The target is a bacterial lipid/polyisoprenoid-binding YceI-like domain-containing protein.

Target sequence: MKSFFLVSLFFSFVLGANYKINESKVTYYGNHYLHKWEGSSSNIKGGVSFNKFNGKYQCSLTIPLNTFSSGNANRDSNMLIYCKAFDFPAIQFQSTSISLNQKSIDIEGSIDFAGIRRPLKTTAIINELSDEYFSIEGQFEISLSEFEIKRPSLMFVKIEDNMQIQYLIKGVINE

Starting minibinder: SEIKEKLLKILDEEYKKTTEPKMKEIIQNGKKALEEMDEKSEDKKKYIINQVLDFLMYVYPEVYKKLQ

This is the structural model for those sequences.
């Protein structure tokens, strides 16, 4: 009987869980010499899956660009134009590596934005992690020029090239 | 042309209020661009006007609101 318990515990510990995202907030921070602003979306679609064959988690996320709001409709419309949203209406993320540490998660993958794919590395803080749900948060920076996004200007002064991105992502078990 | 004259008046007023040297320089560059813009090129004219309008919209929204 002891061997059956050991096998059962090992099997449960290896299987992992699938999650769907049920709550999110992604915030970008724009900077110009004369003006600072932020915009956010709470409409991240996707989930986290566990691959039984290699024992690894994978994450796939989509954020429609038209769900970002900065509180200024003209700014939001301009953001869509500069980000080429007519041709590329969503930000896509696909993980290549997810590694759990005691209080954090190291995430590597690729981001598709404005028609350009770039690698992304971020370390998220684990707020909550169980078989039923998770909550993580973190931040990273992007360079607009690396995505070939023309930097808008005000009074002929361009916005700063680097943007800080903050995220809070929560998921629930998805059998 | 009417919008050009309104914007020049507004920038003149803001120049007088501003004490920060970099902001004065930015305002003067905007005024110069409006004064020297090629009235025959609609694309270039729209670009210059929108540089100033977007500045007012984000930095001085109450002034921008009155232009509507």
């Amino acid at each position: 009987m002891k061997s059956f318990f050991l096998v059962s515990l090992f099997f449960s510990f290896v299987l992992g869980a699938n999650y769907k995202i049920n709550e999110s907030k992604v915030t970008y921070y724009g900077n110009h010499y004369l003006h600072k602003w932020e915009g956010s979306s709470s409409n991240i679609k996707g989930g986290v899956s566990f691959n039984k064959f290699n024992g690894k988690y994978q994450c796939s996320l989509t954020i429609p660009l038209n769900t970002f709001s900065s509180g200024n409709a003209n700014r939001d419309s301009n953001m869509l134009i500069y980000c080429k949203a007519f041709d590329f209406p969503a930000i896509q993320f696909q993980s290549t590596s997810i590694s759990l540490n005691q209080k954090s998660i190291d995430i590597e993958g690729s981001i598709d934005f404005a028609g350009i794919r770039r690698p992304l590395k971020t370390t998220a803080i684990i707020n909550e992690l169980s078989d039923e749900y998770f909550s993580i948060e973190g931040q990273f920076e992007i360079s607009l020029s690396e995505f070939e996004i023309k930097r808008p200007s005000l009074m002929f002064v361009k916005i700063e090239d680097n943007m800080q991105i903050q995220y809070l992502i929560k998921g629930v078990i998805n059998e | 042309s009417e919008i050009k004259e309104k914007l020049l008046k507004i920038l003149d007023e803001e120049y007088k209020k501003t004490t920060e040297p970099k902001m004065k320089e930015i305002i003067q560059n905007g005024k110069k661009a409006l004064e020297e813009m090629d009235e025959k090129s609609e694309d270039k004219k729209k670009y210059i006007i929108n540089q100033v309008l977007d500045f007012l919209m984000y930095v001085y929204p109450e002034v921008y609101k009155k232009l509507q």

Every structure and binding effect here is a model's prediction, presumably a reasonable guess but never a measurement.

## Variant 1

K46->R, in the binder's helix 3, leaves predicted binding about the same. Neither positively charged side chain makes steady contact with the target, so the starting design remains the current lead.

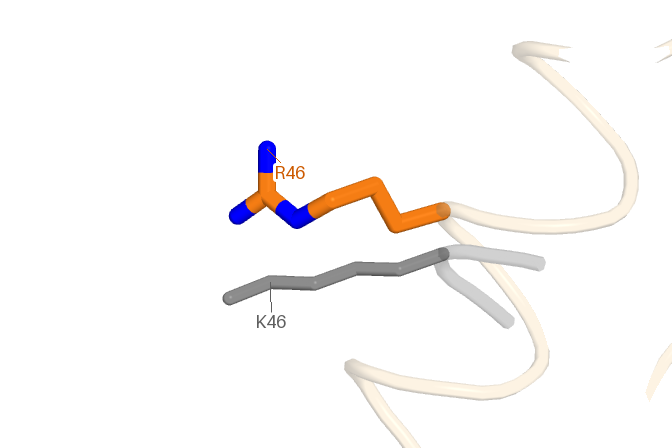
K46->R, with the old side chain gray and the new one orange; target residues, blue in these close-ups, are too distant to appear. These views use one predicted model apiece and draw its polar contacts as dashes; the text goes by what most predictions agree on, which may be fewer bonds.

## Variant 2

E20->D, G30->A and M57->Q together are predicted to impair binding severely. In the lead, the binder's loop residue E20 hydrogen-bonds to target Y33, G30 in helix 2 grazes target M155 and F156, and M57 in helix 3 rests on target N74. The variant cannot be placed reliably, so its new contacts and the cause are unknown.

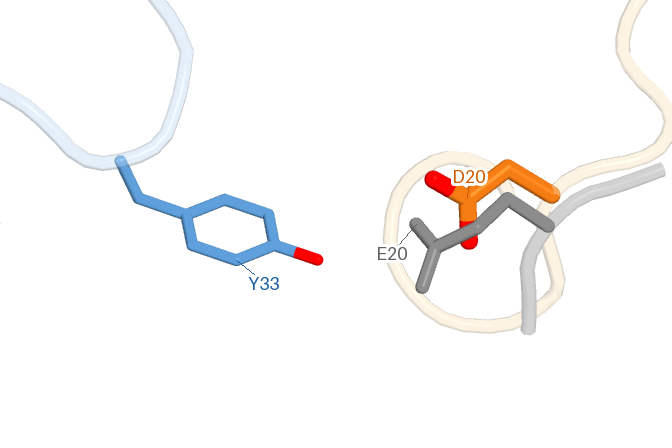
E20->D near target Y33, overlaid on the lead's pose.

## Variant 3

L11->F, in helix 1, is predicted to diminish binding. The leucine lies against target M155, and the variant has no dependable pose. Phenylalanine is also hydrophobic, but its rigid ring may be too bulky here.

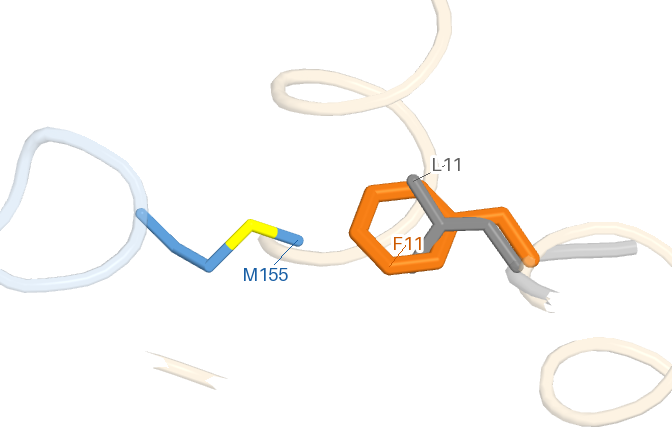
L11->F near target M155, overlaid on the lead's pose.

## Variant 4

I26->A, I27->E and Y47->E come out far behind in the prediction. In helix 2, I26 contacts target Y33, L34, M155 and V157, while I27 brushes target M155. Y47 in helix 3 meets target F156. Removing hydrophobic surface and adding charges beside this greasy loop probably both hurt, though the pose is too uncertain to tell.

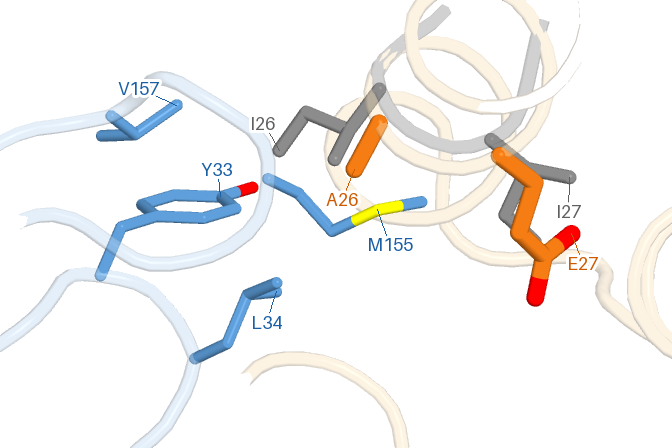
I26->A and I27->E with target Y33, L34, M155 and V157, overlaid on the lead's pose.

## Variant 5

G30->E, Q51->N and V59->A are predicted to destabilize the complex. Q51 in helix 3 hydrogen-bonds to target S153 and to the target backbone at S153 and F156, which the shorter asparagine may not reach. Alanine could also lose V59's contact with target L34, and glutamate brings charge near target M155. No trustworthy pose separates these possibilities.

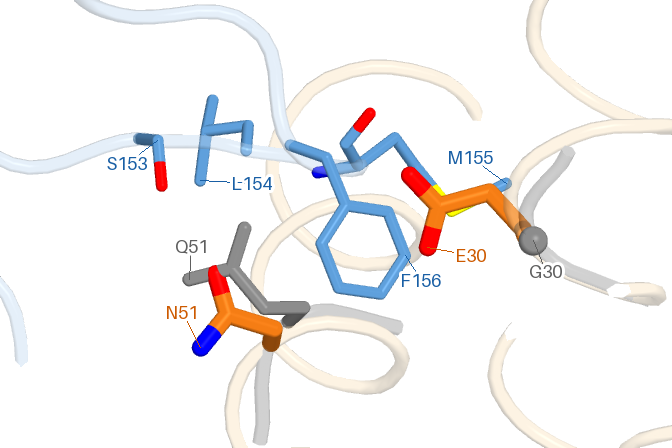
Q51->N and G30->E with target S153, L154, M155 and F156, overlaid on the lead's pose.

## Variant 6

With Y47->Q, the binder is predicted to bind much more weakly. Its placement becomes uncertain, but this single change suggests that polar glutamine cannot replace the tyrosine ring against target F156.

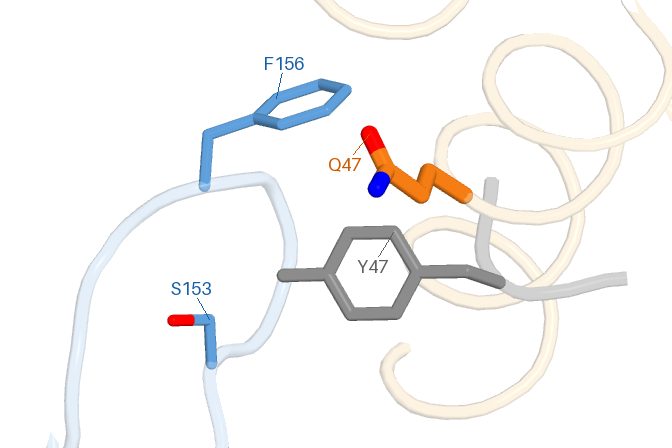
Y47->Q near target S153 and F156.

## Variant 7

K22->Y, I26->F, F55->K and Y64->R are predicted to diminish binding sharply, leaving no reliable pose. K22 in helix 2 leans on target Y33, F55 in helix 3 covers target L34 and M155, and Y64 in helix 4 has no lasting target contact. A charge replacing F55's ring is a plausible culprit, as is crowding at position 26.

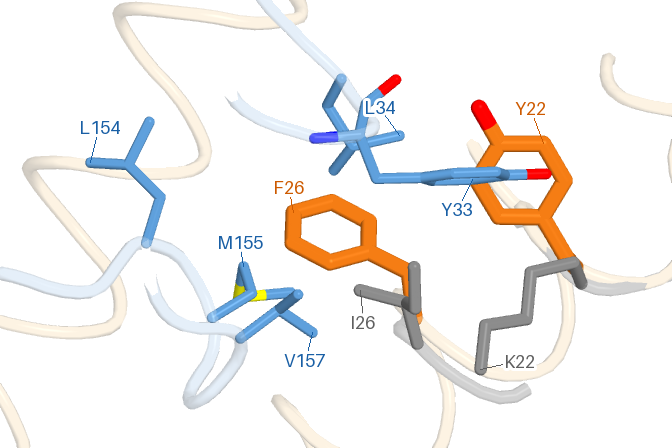
K22->Y and I26->F with target Y33, L34, L154, M155 and V157, overlaid on the lead's pose.

## Variant 8

M23->F, Q51->V, D54->E and V59->T fall far behind in the prediction. M23 in helix 2 and V59 both touch target L34, while D54 in helix 3 just reaches target N78 and L154. Valine cannot make Q51's side-chain hydrogen bonds, which may matter, but four changes and an unresolved pose leave the cause open.

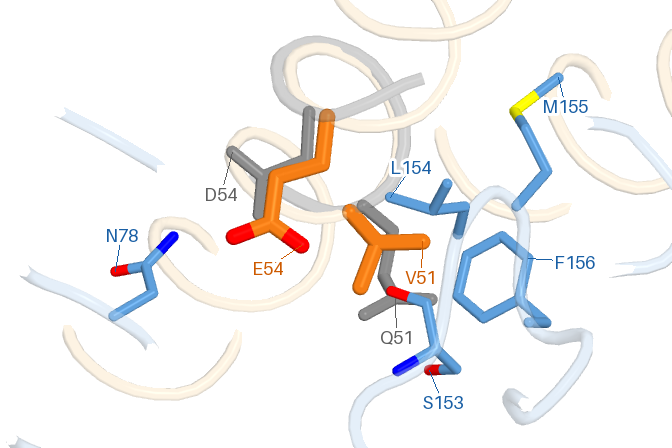
Q51->V and D54->E with target N78, S153, L154, M155 and F156, overlaid on the lead's pose.

## Variant 9

M23->R, D54->E and M57->Q are predicted to improve binding. R23 keeps the contact with target L34, presumably through its aliphatic stem. The longer E54 now hydrogen-bonds to target N78, and Q57 adds a hydrogen bond to target N74 while still resting against it. The binder's Y58 also gains contact with target N72 and a hydrogen bond to target N78.

Polar partners seem to suit this asparagine-rich patch, though no mutation is isolated. All three carry forward in the new lead.

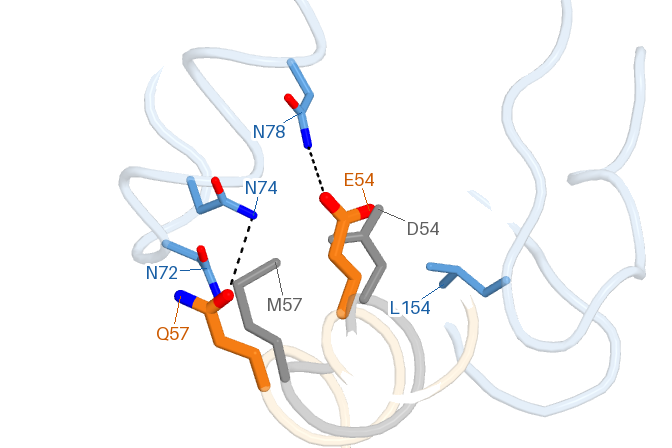
M57->Q and D54->E with target N72, N74, N78 and L154.

## Variant 10

R23->M, I48->V, Q51->S and V59->A are predicted to destabilize the complex greatly. Position 23 merely reverts, but the others shorten helix 3 side chains: I48 against target F156, Q51 at the target backbone, and V59, now against target H35. Lost reach could explain why no convincing pose emerges.

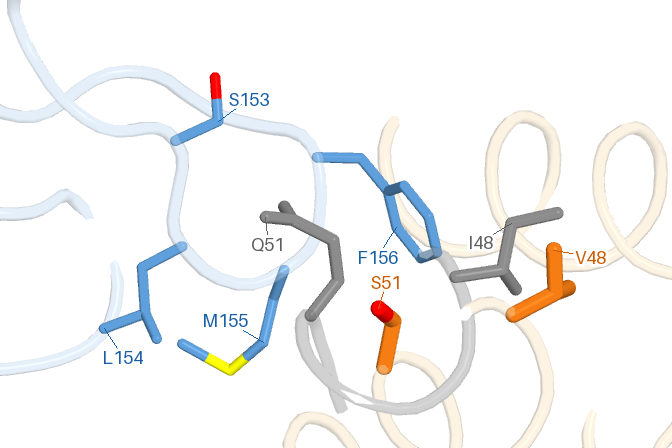
Q51->S and I48->V with target S153, L154, M155 and F156.

## Variant 11

The variant with K22->L, F55->I and Q57->E is predicted to bind far more weakly. These residues meet target Y33, the target L34/M155 pair and target N74, respectively. Isoleucine offers less surface than F55, and glutamate lacks Q57's hydrogen-bond donor, but the uncertain pose confirms neither explanation.

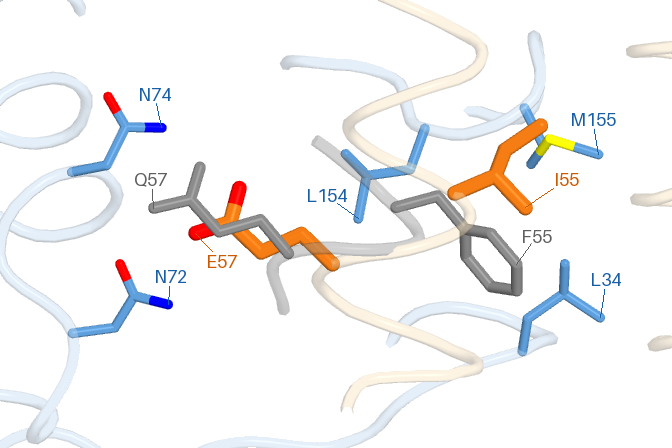
F55->I and Q57->E with target L34, N72, N74, L154 and M155, overlaid on the lead's pose.

## Variant 12

E20->I, I26->F, Q57->I and V59->P are predicted to impair binding heavily, with no credible pose. The isoleucines cannot make side-chain hydrogen bonds to target Y33 and N74. Phenylalanine may crowd target Y33, L34 and V157, and proline may distort helix 3.

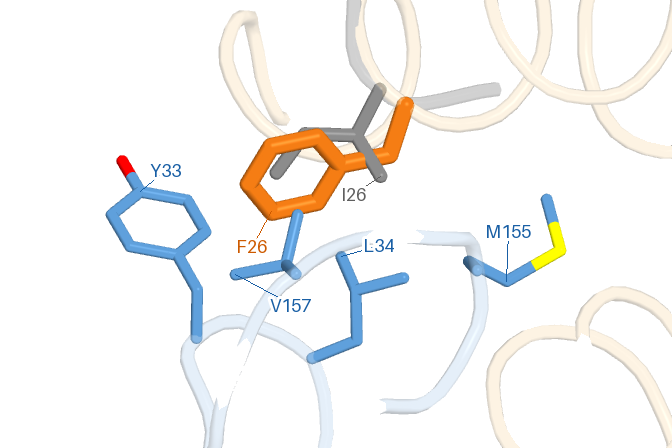
I26->F with target Y33, L34, M155 and V157, overlaid on the lead's pose.

## Variant 13

E20->Y alone comes out far behind in the prediction. The glutamate both touches and hydrogen-bonds to target Y33. The variant's pose is unreliable, but a bulky neutral ring appears to be a poor substitute for the carboxylate.

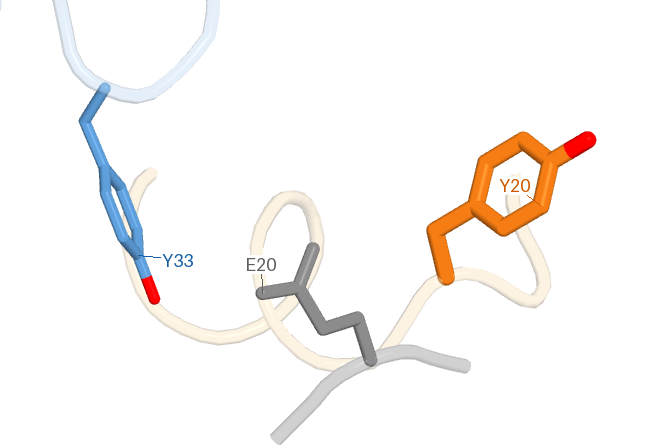
E20->Y near target Y33.

## Variant 14

G30->A is predicted to boost binding. Where glycine only grazed target M155 and F156, the methyl group sits against both, probably filling a small gap. Alanine also favors a helix. Elsewhere, R23 gains contact with target Y33, while E54 loses its hydrogen bond to target N78.

This becomes the current lead. The same mutation was in variant 2, so a setback for a combination need not rule out its parts.

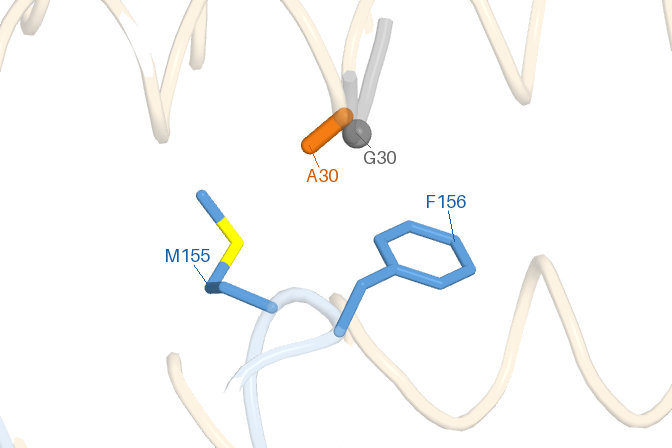
G30->A with target M155 and F156.

## Variant 15

E20->K is predicted to destabilize the complex substantially. Lysine reverses the charge and cannot accept a hydrogen bond from target Y33. Although the pose is uncertain, this and variant 13 suggest that the position prefers an acid.

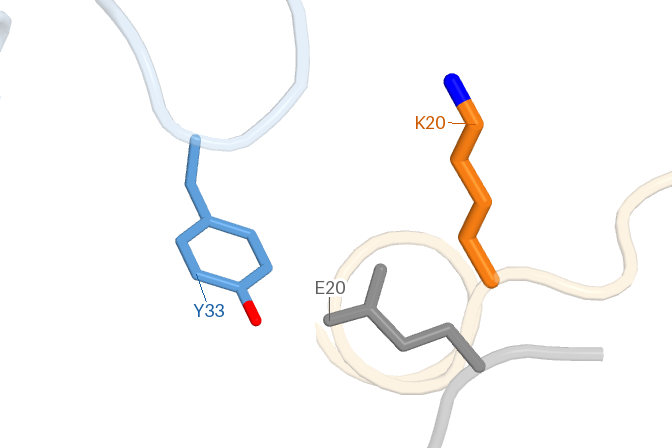
E20->K near target Y33, overlaid on the lead's pose.

## Variant 16

R23->Y, A30->L and I48->V are predicted to diminish binding greatly. Tyrosine replaces a flexible chain beside target Y33 and L34, leucine may overfill the space at target M155 and F156, and valine trims a contact with target F156. Without a dependable pose, none can be singled out.

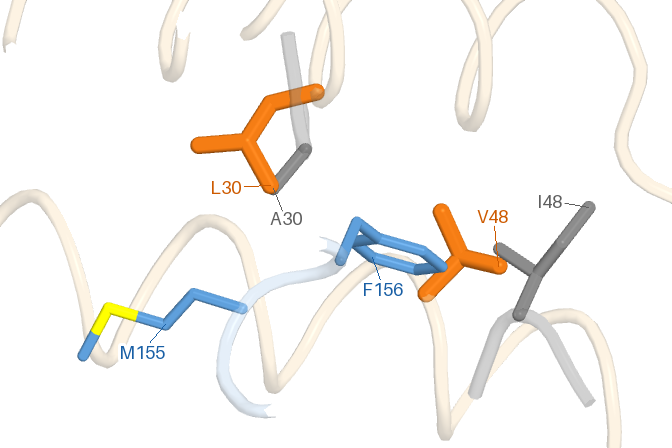
A30->L and I48->V with target M155 and F156.

## Variant 17

E14->L, T18->A, E20->D and I27->M come out ahead in the prediction. Positions 14 in helix 1 and 18 in the following loop make no steady target contact before or after. D20 retains the hydrogen bond and contact with target Y33. Where I27 only brushed target M155, the longer, flexible M27 settles against target L34 and M155.

The binder's I26 and Y58 regain contact with target M155 and H35, respectively, while Q57 loses a backbone hydrogen bond to target N72. Fuller hydrophobic packing may explain the gain, but it belongs to the set, and all four are kept.

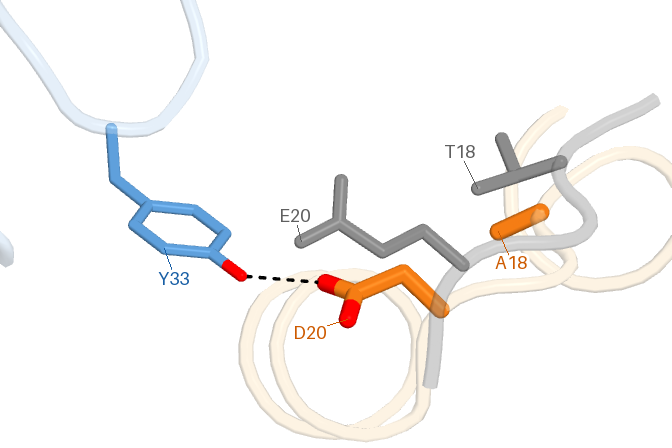
E20->D and T18->A with target Y33.

## What the target wants

Variant 17 is the best design overall, with a confidently modelled interface, and is predicted to bind much more tightly than the start.

Final sequence: SEIKEKLLKILDELYKKATDPKRKEIMQNAKKALEEMDEKSEDKKKYIINQVLEFLQYVYPEVYKKLQ

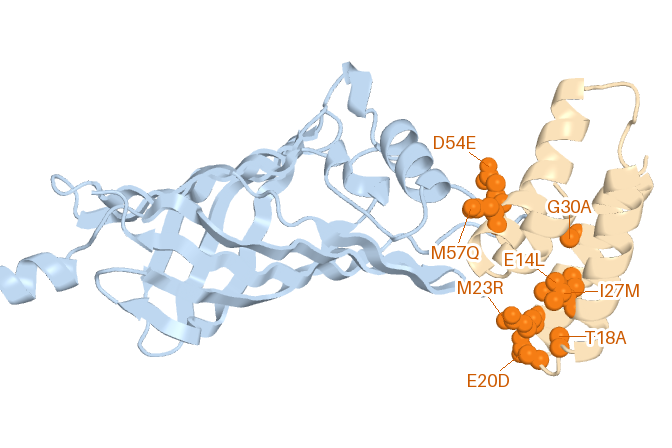
The final complex, with the target pale blue, the binder pale orange and side chains that differ from the start as orange spheres.

The predictions favor hydrophobic cover for the target's loop residues L34, M155, F156 and V157, supplied by the binder's L11, I26, M27, A30, A33, Y47, I48, V52 and F55. Fit matters too: single changes favor leucine over phenylalanine at 11, alanine over glycine at 30, and tyrosine over glutamine at 47.

Around that core, they favor an acid at binder position 20 for target Y33, with the long chains of K22 and R23 against target Y33 and L34. The binder's Q51 bonds to the target's S153–F156 stretch, and every replacement fares worse, though always alongside other mutations. Q57 and Y58 supply hydrogen bonds to the target's asparagines, ending up with N72 and N78, while V59 rests on target H35.

The predictions argue against tyrosine or lysine at 20 and the loss of the ring at 47. Less certainly, since the evidence comes from combinations, they also disfavor large residues at 30, resizing I26, shortening Q51 and putting charge into the hydrophobic core.